Side-chain preferences of an antibody against a putative pterin-4-alpha-carbinolamine dehydratase

Our target is a putative bacterial pterin-4-alpha-carbinolamine dehydratase: MELISFHNIQNFLIELPGWKFENKCLVKEFKFNDYMAGITFVNRLAEQAEGENHHPDLEIGWCRVLVSCTSHDLGGVTDKDVMLAKIAEELF

We start from this antibody Fv: VH: QVQLQESGPGLVKPSQTLSLTCSFSGFSFSTEKGAIGWIRQPSGKGLEWLAHISRLDIESYNPSLKSRLTISKDTSKNQVSLKITSVTAADTAVYFCARISLKLRYIDSWGQGTLVTVSS VL: DIQMTQSTSSLSASVGDRVTITCRASQSIGNELNWYQQKPGKAVKLLIYWASNLESGVPSRFSGSGSGTDYTLTISSLQQEDFATYFCQQMRYYRLTFGQGTKLEIK

In silico complex, binder last:
């Protein structure tokens, strides 16, 4: 598993509207009409992440969830992080 | 209105590769979330899910068949294809294309199905 | 994988009857149980999603209930067009499994 170059990350971001590459992470804030919709989203994303054995960092606010994907052991974004971002988009 | 049309060979010999194509309209991967997948039904038997592929290229496979399955899509042609390698008589079935809502976790549209017979 | 079981493979009933079809999941599926109707020569049709929600265009004589592992589909007054095979289905982890089907036949 290897880090994805900045150039290749930008190509992936074309397919991931609203995602940004910041501080070696893929990040997006998801907004919801009610609080429990955000919690449901978090639970479903966590289930998929556990199945992939690769996990995002999650910040849960009021009707908002910040998803941050990075491979901490490598210090950057890998194909597993791009996969998590795509999973989050499919769940939302 | 979503429409799904299966295309397949009708007859395949044992050990060959079965190739199926789903052509769809009323839905486009370029603008809409979801997945297109394949489900089969042997005569007089139940439904068995095979694979699906999403707008963002997330591929999911039935674990018991995964080593023999390859799903792919052609977004410009509105087509999803499935290959099944090393077929046997057990692969004789009606094959359905389906639109799957990943967010809502159900199948919202099915094709009419196409019969594939594996016979020497 | 989550196995879905419909213990009854065939039911005989008459027009006007109340019919109940059951489905059991091998583990809890969080109320995410769907029902489909299959007739020969026709596309398979979604009837009920998330245990109890009626799909648009499905007659109100169809209803669903259940939670956890045990689910039912009920037809309150059977009509001629309801003779079909009914399947339950789940896809909680993006992998789909179906019950074996229950064929509803004219008595």
């Amino acid at each position: 598993m290897e880090l994805i170059s900045f150039h290749n990350i930008q190509n992936f971001l074309i397919e991931l509207p609203g995602w940004k590459f910041e501080n070696k992470c893929l990040v997006k804030e998801f907004k919801f009409n009610d609080y429990m919709a955000g919690i449901t989203f978090v639970n479903r994303l966590a289930e998929q992440a556990e199945g992939e054995n690769h996990h995002p960092d999650l910040e849960i606010g009021w009707c908002r969830v910040l998803v941050s994907c990075t491979s901490h052991d490598l210090g950057g974004v890998t194909d597993k992080d791009v996969m998590l971002a795509k999973i989050a988009e499919e769940l939302f | 209105q979503v429409q799904l049309q299966e295309s397949g060979p009708g007859l395949v010999k044992p050990s060959q590769t079965l190739s199926l194509t789903c052509s769809f309209s009323g839905f486009s991967f370029s603008t809409e979330k979801g997945a297109i997948g394949w489900i089969r039904q042997p005569s007089g038997k139940g439904l068995e899910w095979l694979a699906h592929i999403s707008r963002l290229d997330i591929e999911s496979y039935n674990p018991s068949l995964k080593s023999r399955l390859t799903i792919s899509k052609d977004t410009s042609k509105n087509q999803v294809s499935l290959k099944i390698t090393s077929v046997t008589a057990a692969d004789t079935a009606v094959y359905f294309c389906a639109r799957i809502s990943l967010k809502l976790r159900y199948i919202d549209s099915w094709g009419q199905g196409t019969l594939v017979t594996v016979s020497s | 994988d989550i196995q879905m079981t419909q213990s009854t493979s065939s039911l005989s009933a008459s027009v006007g009857d109340r019919v109940t079809i059951t489905c059991r999941a091998s583990q809890s599926i969080g109320n995410e149980l769907n029902w489909y109707q299959q007739k020969p020569g026709k596309a398979v049709k979604l009837l009920i999603y998330w245990a109890s929600n009626l799909e648009s265009g499905v007659p109100s004589r169809f209803s669903g209930s259940g939670s956890g592992t045990d689910y039912t589909l009920t037809i309150s007054s059977l009509q001629q067009e309801d003779f079909a095979t009914y399947f339950c289905q789940q896809m909680r982890y993006y992998r789909l499994t179906f019950g074996q089907g229950t064929k509803l036949e004219i008595k």

The site is mostly helical. The light chain meets the target around R44 and E47, while the heavy chain mainly covers the stretch from K86 to the terminal F92, including the acidic E89 and E90. Numbering runs sequentially along each chain. Every structure and outcome here is a computed prediction, with no experiment behind it. We compare each variant with the working design, meaning the best one so far.

We begin with Y to R at light-chain position 93, which the calculation favors. Tyrosine rests against target E47. Arginine also reaches target E50 and G51, and the backbone here and at light-chain Y94 gains hydrogen bonds to target Q48. A long, positive side chain plausibly suits this acidic patch. This becomes the working design.

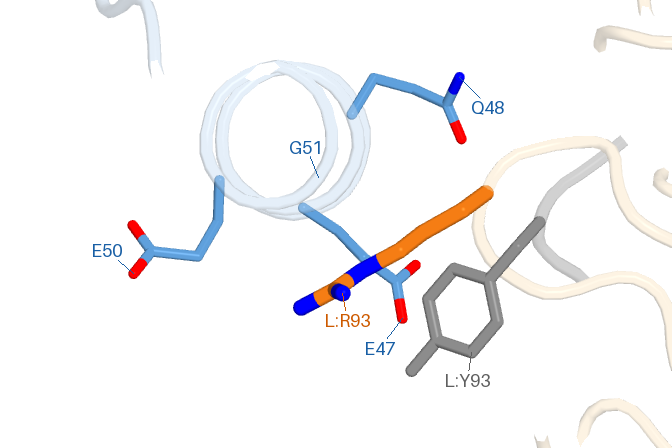
Light-chain Y to R at position 93, with the old side chain gray, the new one orange, and target E47, Q48, E50 and G51 blue. Here and below, any dashes link polar atoms that lie close in one sampled model; the text counts only contacts that most of the models share.

At the same light-chain site, R to K at position 93 comes out about even. Lysine keeps the contacts with target E47, Q48 and G51 but misses E50, and heavy-chain I58 loses target I87. Either positive residue seems to serve, and we keep arginine.

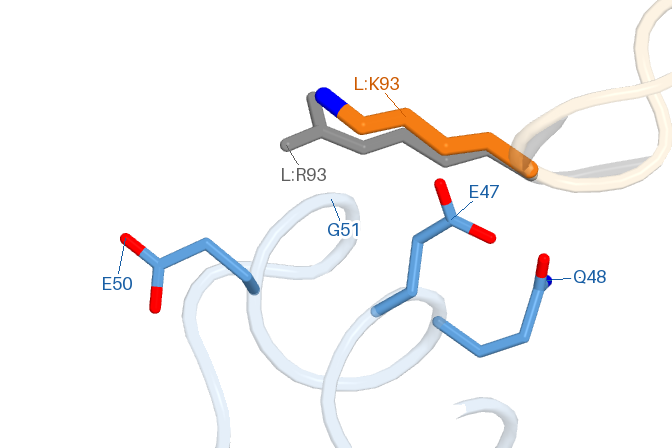
Light-chain R to K at position 93, with target E47, Q48, E50 and G51.

In the heavy chain, L to R at position 56 is strongly disfavored. Leucine lies against target K86 and E90, with its backbone hydrogen-bonded to E90. With arginine, the antibody cannot be placed reliably, so we have no new contacts to interpret.

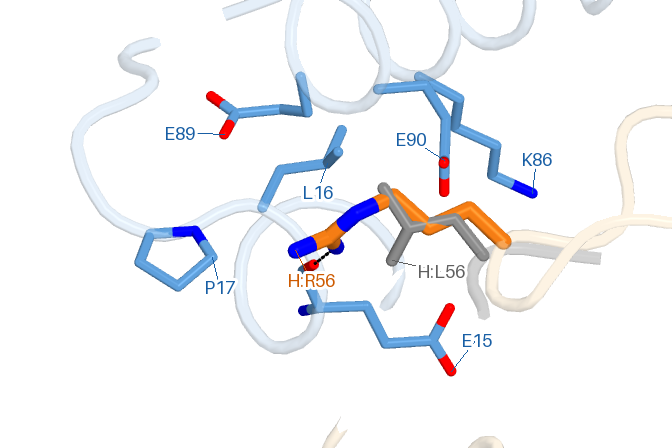
Heavy-chain L to R at position 56, near target K86, E89 and E90.

The calculation is indifferent to R to K at light-chain position 92. Lysine gives up arginine's close packing with target E47 but preserves the salt bridge, suggesting that charge is what counts here. Arginine stays.

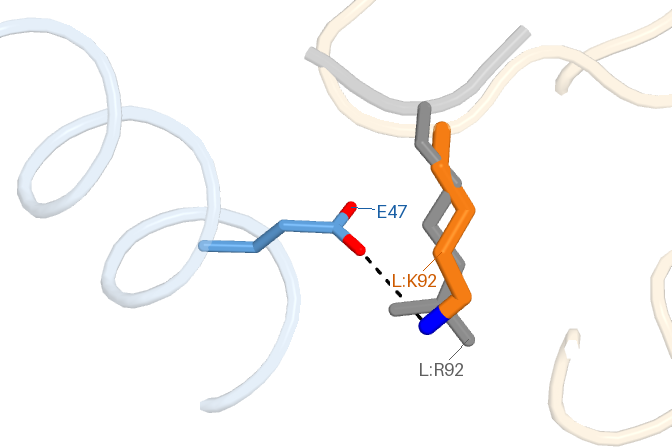
Light-chain R to K at position 92, beside target E47.

Next comes L to I at heavy-chain position 56, and the calculation heavily disfavors it. Leucine's contacts with target K86 and E90 give way to an uncertain placement of the antibody. Since these side chains are isomers, hydrophobicity alone appears insufficient.

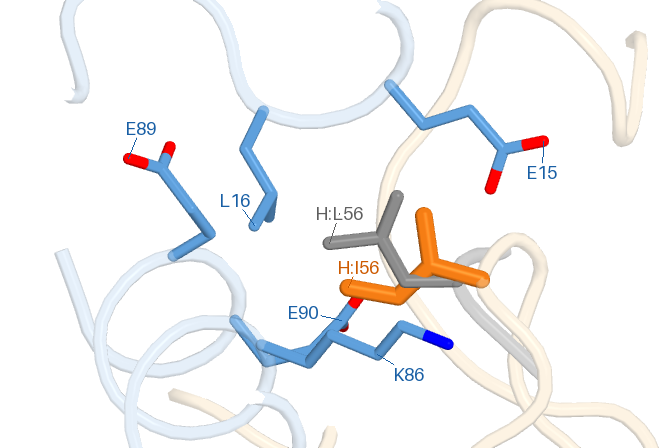
Heavy-chain L to I at position 56, near target K86, E89 and E90.

Changing K to F at heavy-chain position 103 is sharply disfavored. Lysine touches target F92, and its backbone hydrogen-bonds to target R44. The variant yields no trustworthy arrangement of the complex, leaving the cause open.

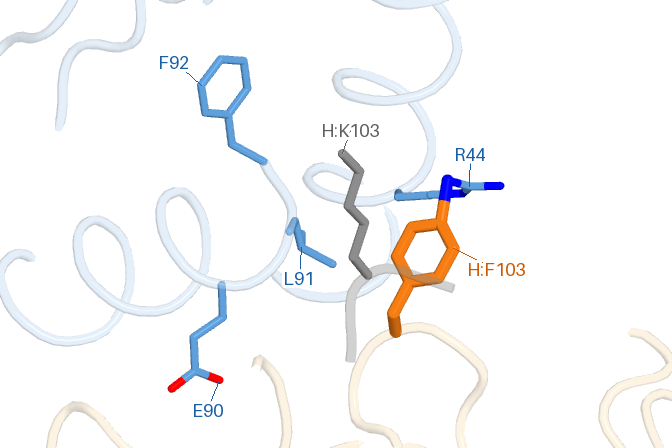
Heavy-chain K to F at position 103, with target R44, L91 and F92.

Now take R to L at heavy-chain position 105, which the calculation strongly favors. Arginine makes a salt bridge with target E47, but also sits against the like charge of target R44. Leucine keeps the R44 contact without that charge, probably relieving repulsion. Meanwhile, light-chain R93 gains a salt bridge to target E47, and the heavy-chain G34 backbone bonds to target E90, although light-chain Y94 loses its bond to target Q48. We carry leucine forward.

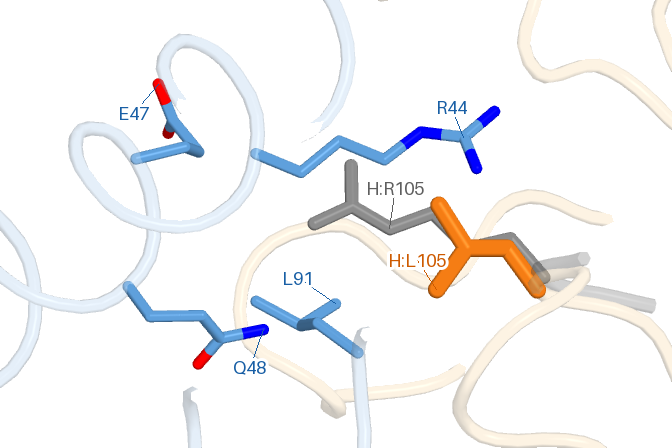
Heavy-chain R to L at position 105, with target R44, E47, Q48 and L91.

Against this new working design, L to V at heavy-chain position 56 is strongly disfavored. Leucine spans target K86, E89 and E90, whereas valine holds only K86. Heavy-chain S54 also loses its hydrogen bond to target E90. Valine may be too short, or branch too near the backbone, to seat this loop.

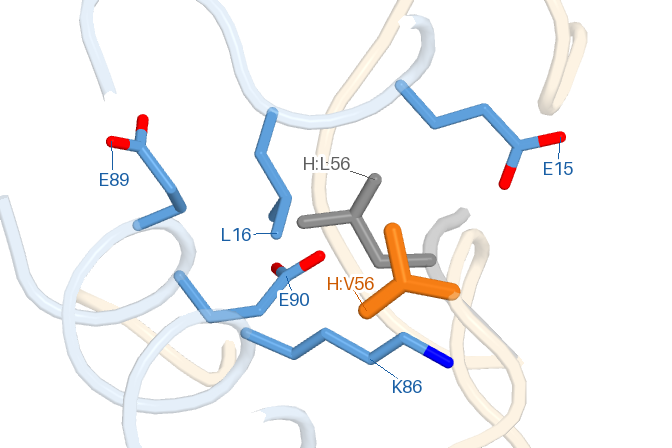
Heavy-chain L to V at position 56, near target K86, E89 and E90.

The mutation R to Y at light-chain position 93 restores the starting residue and is disfavored by a wide margin. Tyrosine still touches target E47 and G51, but loses E50 along with the salt bridge and hydrogen bond to E47. Heavy-chain L56 and I58 lose target E90, while light-chain W50 gains target R44. This supports a preference for positive charge here.

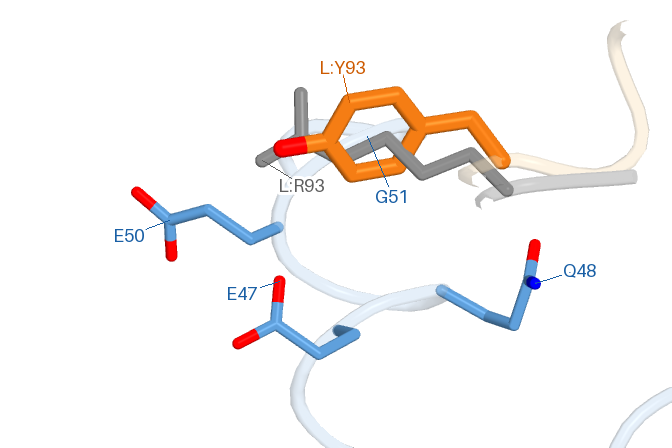
Light-chain R to Y at position 93, with target E47, Q48, E50 and G51.

With L to Y at heavy-chain position 102, we get a variant the calculation disfavors. Both side chains lean on target E90, so the contacts do not explain the difference.

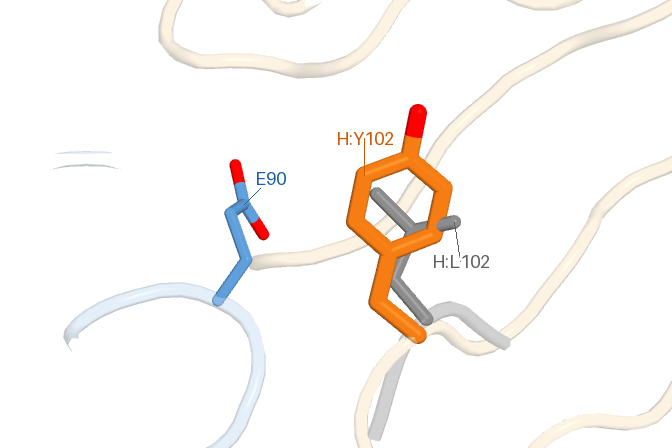
Heavy-chain L to Y at position 102, beside target E90.

The calculation strongly disfavors S to F at heavy-chain position 54. Serine hydrogen-bonds to target E90, while phenylalanine merely lies against it. Heavy-chain L56 and I58 lose their packing with that glutamate, and light-chain E32 loses its salt bridge to target R44. The bulky ring may be shifting the wider interface.

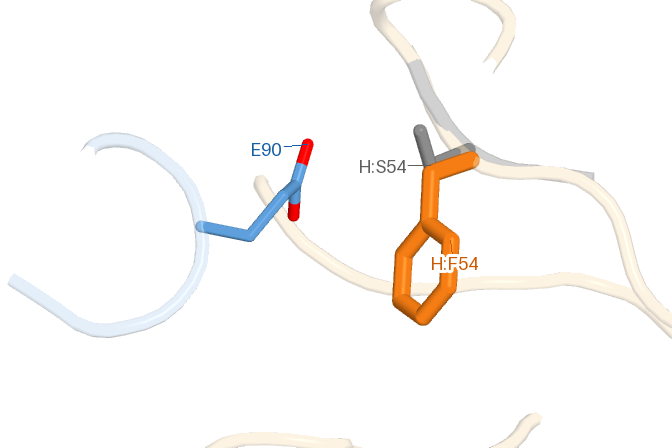
Heavy-chain S to F at position 54, beside target E90.

Moving to the first heavy-chain loop, K to I at position 33 is heavily disfavored. Lysine hydrogen-bonds to the backbone of target E89 and F92, whereas isoleucine makes no lasting contact. Heavy-chain K103 gains a bond to the target F92 backbone, but heavy-chain G34 loses its bond to target E90. Lysine's reach and amino group both seem useful.

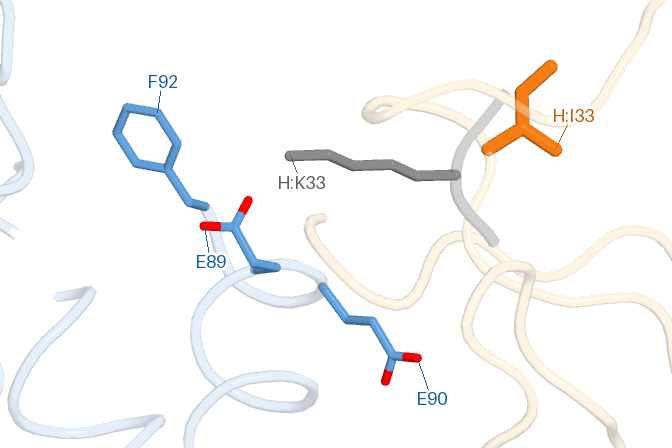
Heavy-chain K to I at position 33, with target E89, E90 and F92.

We revisit K to F at heavy-chain position 103, now alongside heavy-chain L105, and it is again strongly disfavored. Phenylalanine retains lysine's contacts with target R44, L91 and F92. The losses lie elsewhere, between heavy-chain L56 and target E89, and between heavy-chain I58 and target E90. Positive charge may help near the target's acidic end, though the local contacts do not show this.

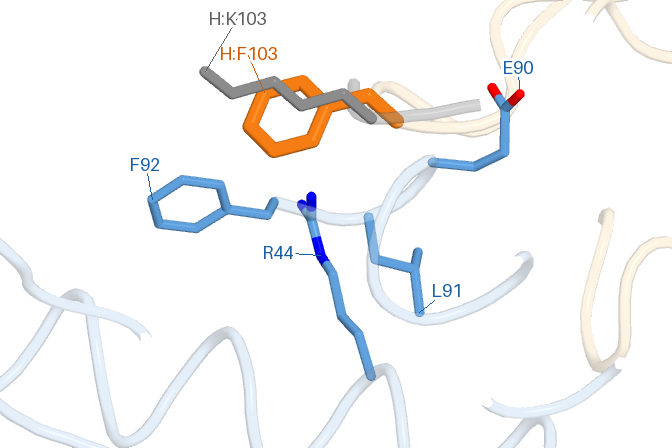
Heavy-chain K to F at position 103, with target R44, E90, L91 and F92.

In the light chain, Y to F at position 94 is favored by the calculation. Both rings contact target Q48 and L91, and phenylalanine adds I87. Removing the hydroxyl likely suits these hydrophobic neighbors, I87 and L91. The heavy-chain R55 backbone gains a hydrogen bond to target E90, while that of heavy-chain L56 loses its bond to target K86. Phenylalanine joins the working design.

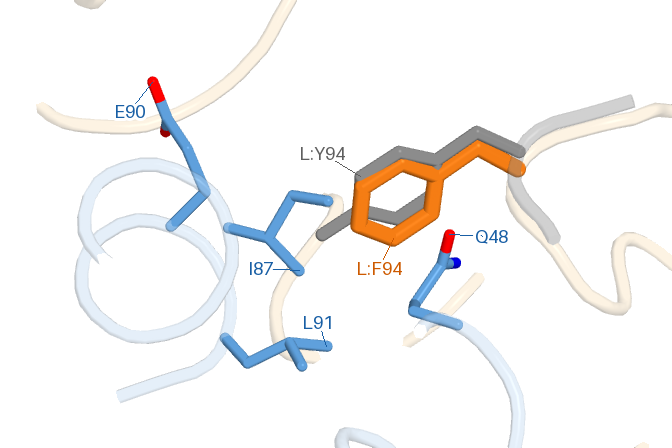
Light-chain Y to F at position 94, with target Q48, I87, E90 and L91.

Consider S to Y at heavy-chain position 54, a mutation the calculation sharply disfavors. Despite its hydroxyl, tyrosine touches target E90 without reproducing serine's hydrogen bond, presumably because it is too large. Heavy-chain R55 also loses its bond there, and target E89 loses its salt bridge with heavy-chain K33 and its contact with heavy-chain L56.

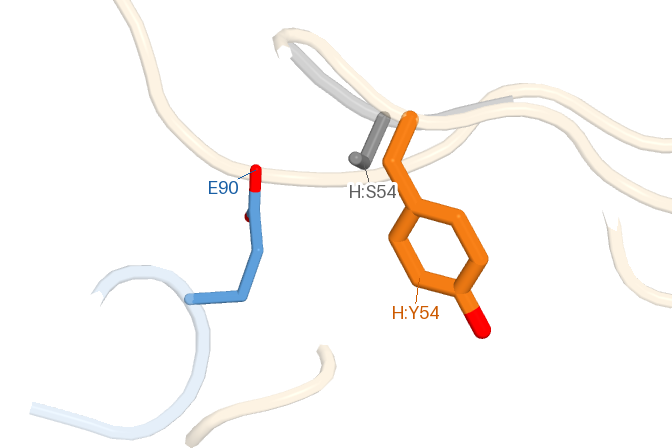
Heavy-chain S to Y at position 54, beside target E90.

The variant with E to Q at light-chain position 55 is neither favored nor disfavored. Neither residue consistently touches the target, which may be why removing the charge matters little. We keep glutamate.

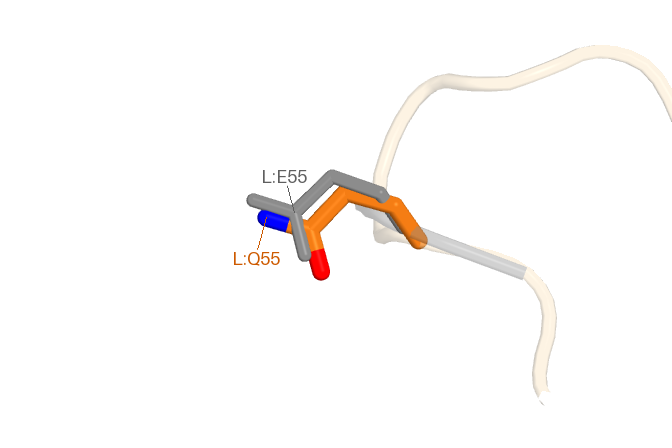
Light-chain E to Q at position 55, with no target residue near enough to draw.

Back in the heavy chain, S to E at position 54 is strongly disfavored. The hydrogen bond to target E90 is replaced by a close approach of negative charges, which probably repel. Heavy-chain R55 and L56 lose their hold on that glutamate too. New contacts from heavy-chain L56 to target K86 and light-chain R92 to target E47 evidently do not compensate.

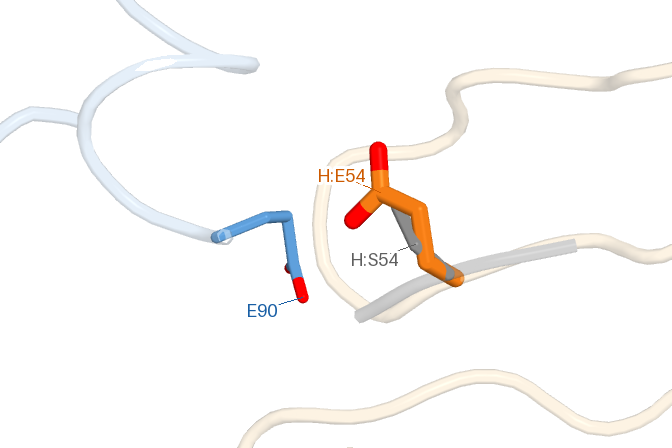
Heavy-chain S to E at position 54, beside target E90.

The best design overall combines Y to R at light-chain position 93, R to L at heavy-chain position 105, and Y to F at light-chain position 94. The calculation strongly favors it over the start and predicts its interface with confidence. Its sequence is: VH: QVQLQESGPGLVKPSQTLSLTCSFSGFSFSTEKGAIGWIRQPSGKGLEWLAHISRLDIESYNPSLKSRLTISKDTSKNQVSLKITSVTAADTAVYFCARISLKLLYIDSWGQGTLVTVSS VL: DIQMTQSTSSLSASVGDRVTITCRASQSIGNELNWYQQKPGKAVKLLIYWASNLESGVPSRFSGSGSGTDYTLTISSLQQEDFATYFCQQMRRFRLTFGQGTKLEIK

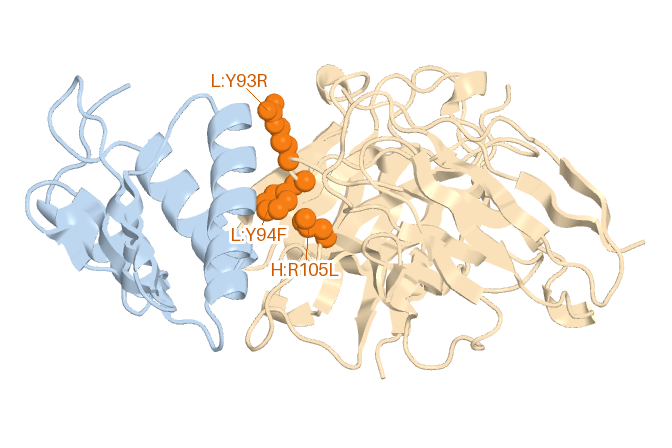
The whole final complex, with the target pale blue, the antibody pale orange, and side chains that differ from the start as orange spheres.

So what does this target want? Around target E47 and E50, the predictions favor positive side chains at light-chain positions 92 and 93, with lysine about as suitable as arginine. Beside target R44, they favor uncharged leucine at heavy-chain position 105, while light-chain E32 supplies a salt bridge. Against target I87 and L91, they prefer phenylalanine to tyrosine at light-chain position 94.

From target K86 to F92, the predictions favor a closely fitted heavy-chain set: a small hydrogen-bonding serine at 54, leucines at 56 and 102, and lysines at 33 and 103. They argue against placing like charges beside target R44 or E90, putting rings at heavy-chain positions 54, 102 or 103, or trading heavy-chain K33 for a hydrophobic residue. At heavy-chain position 56, they disfavor even leucine's close relatives, isoleucine and valine.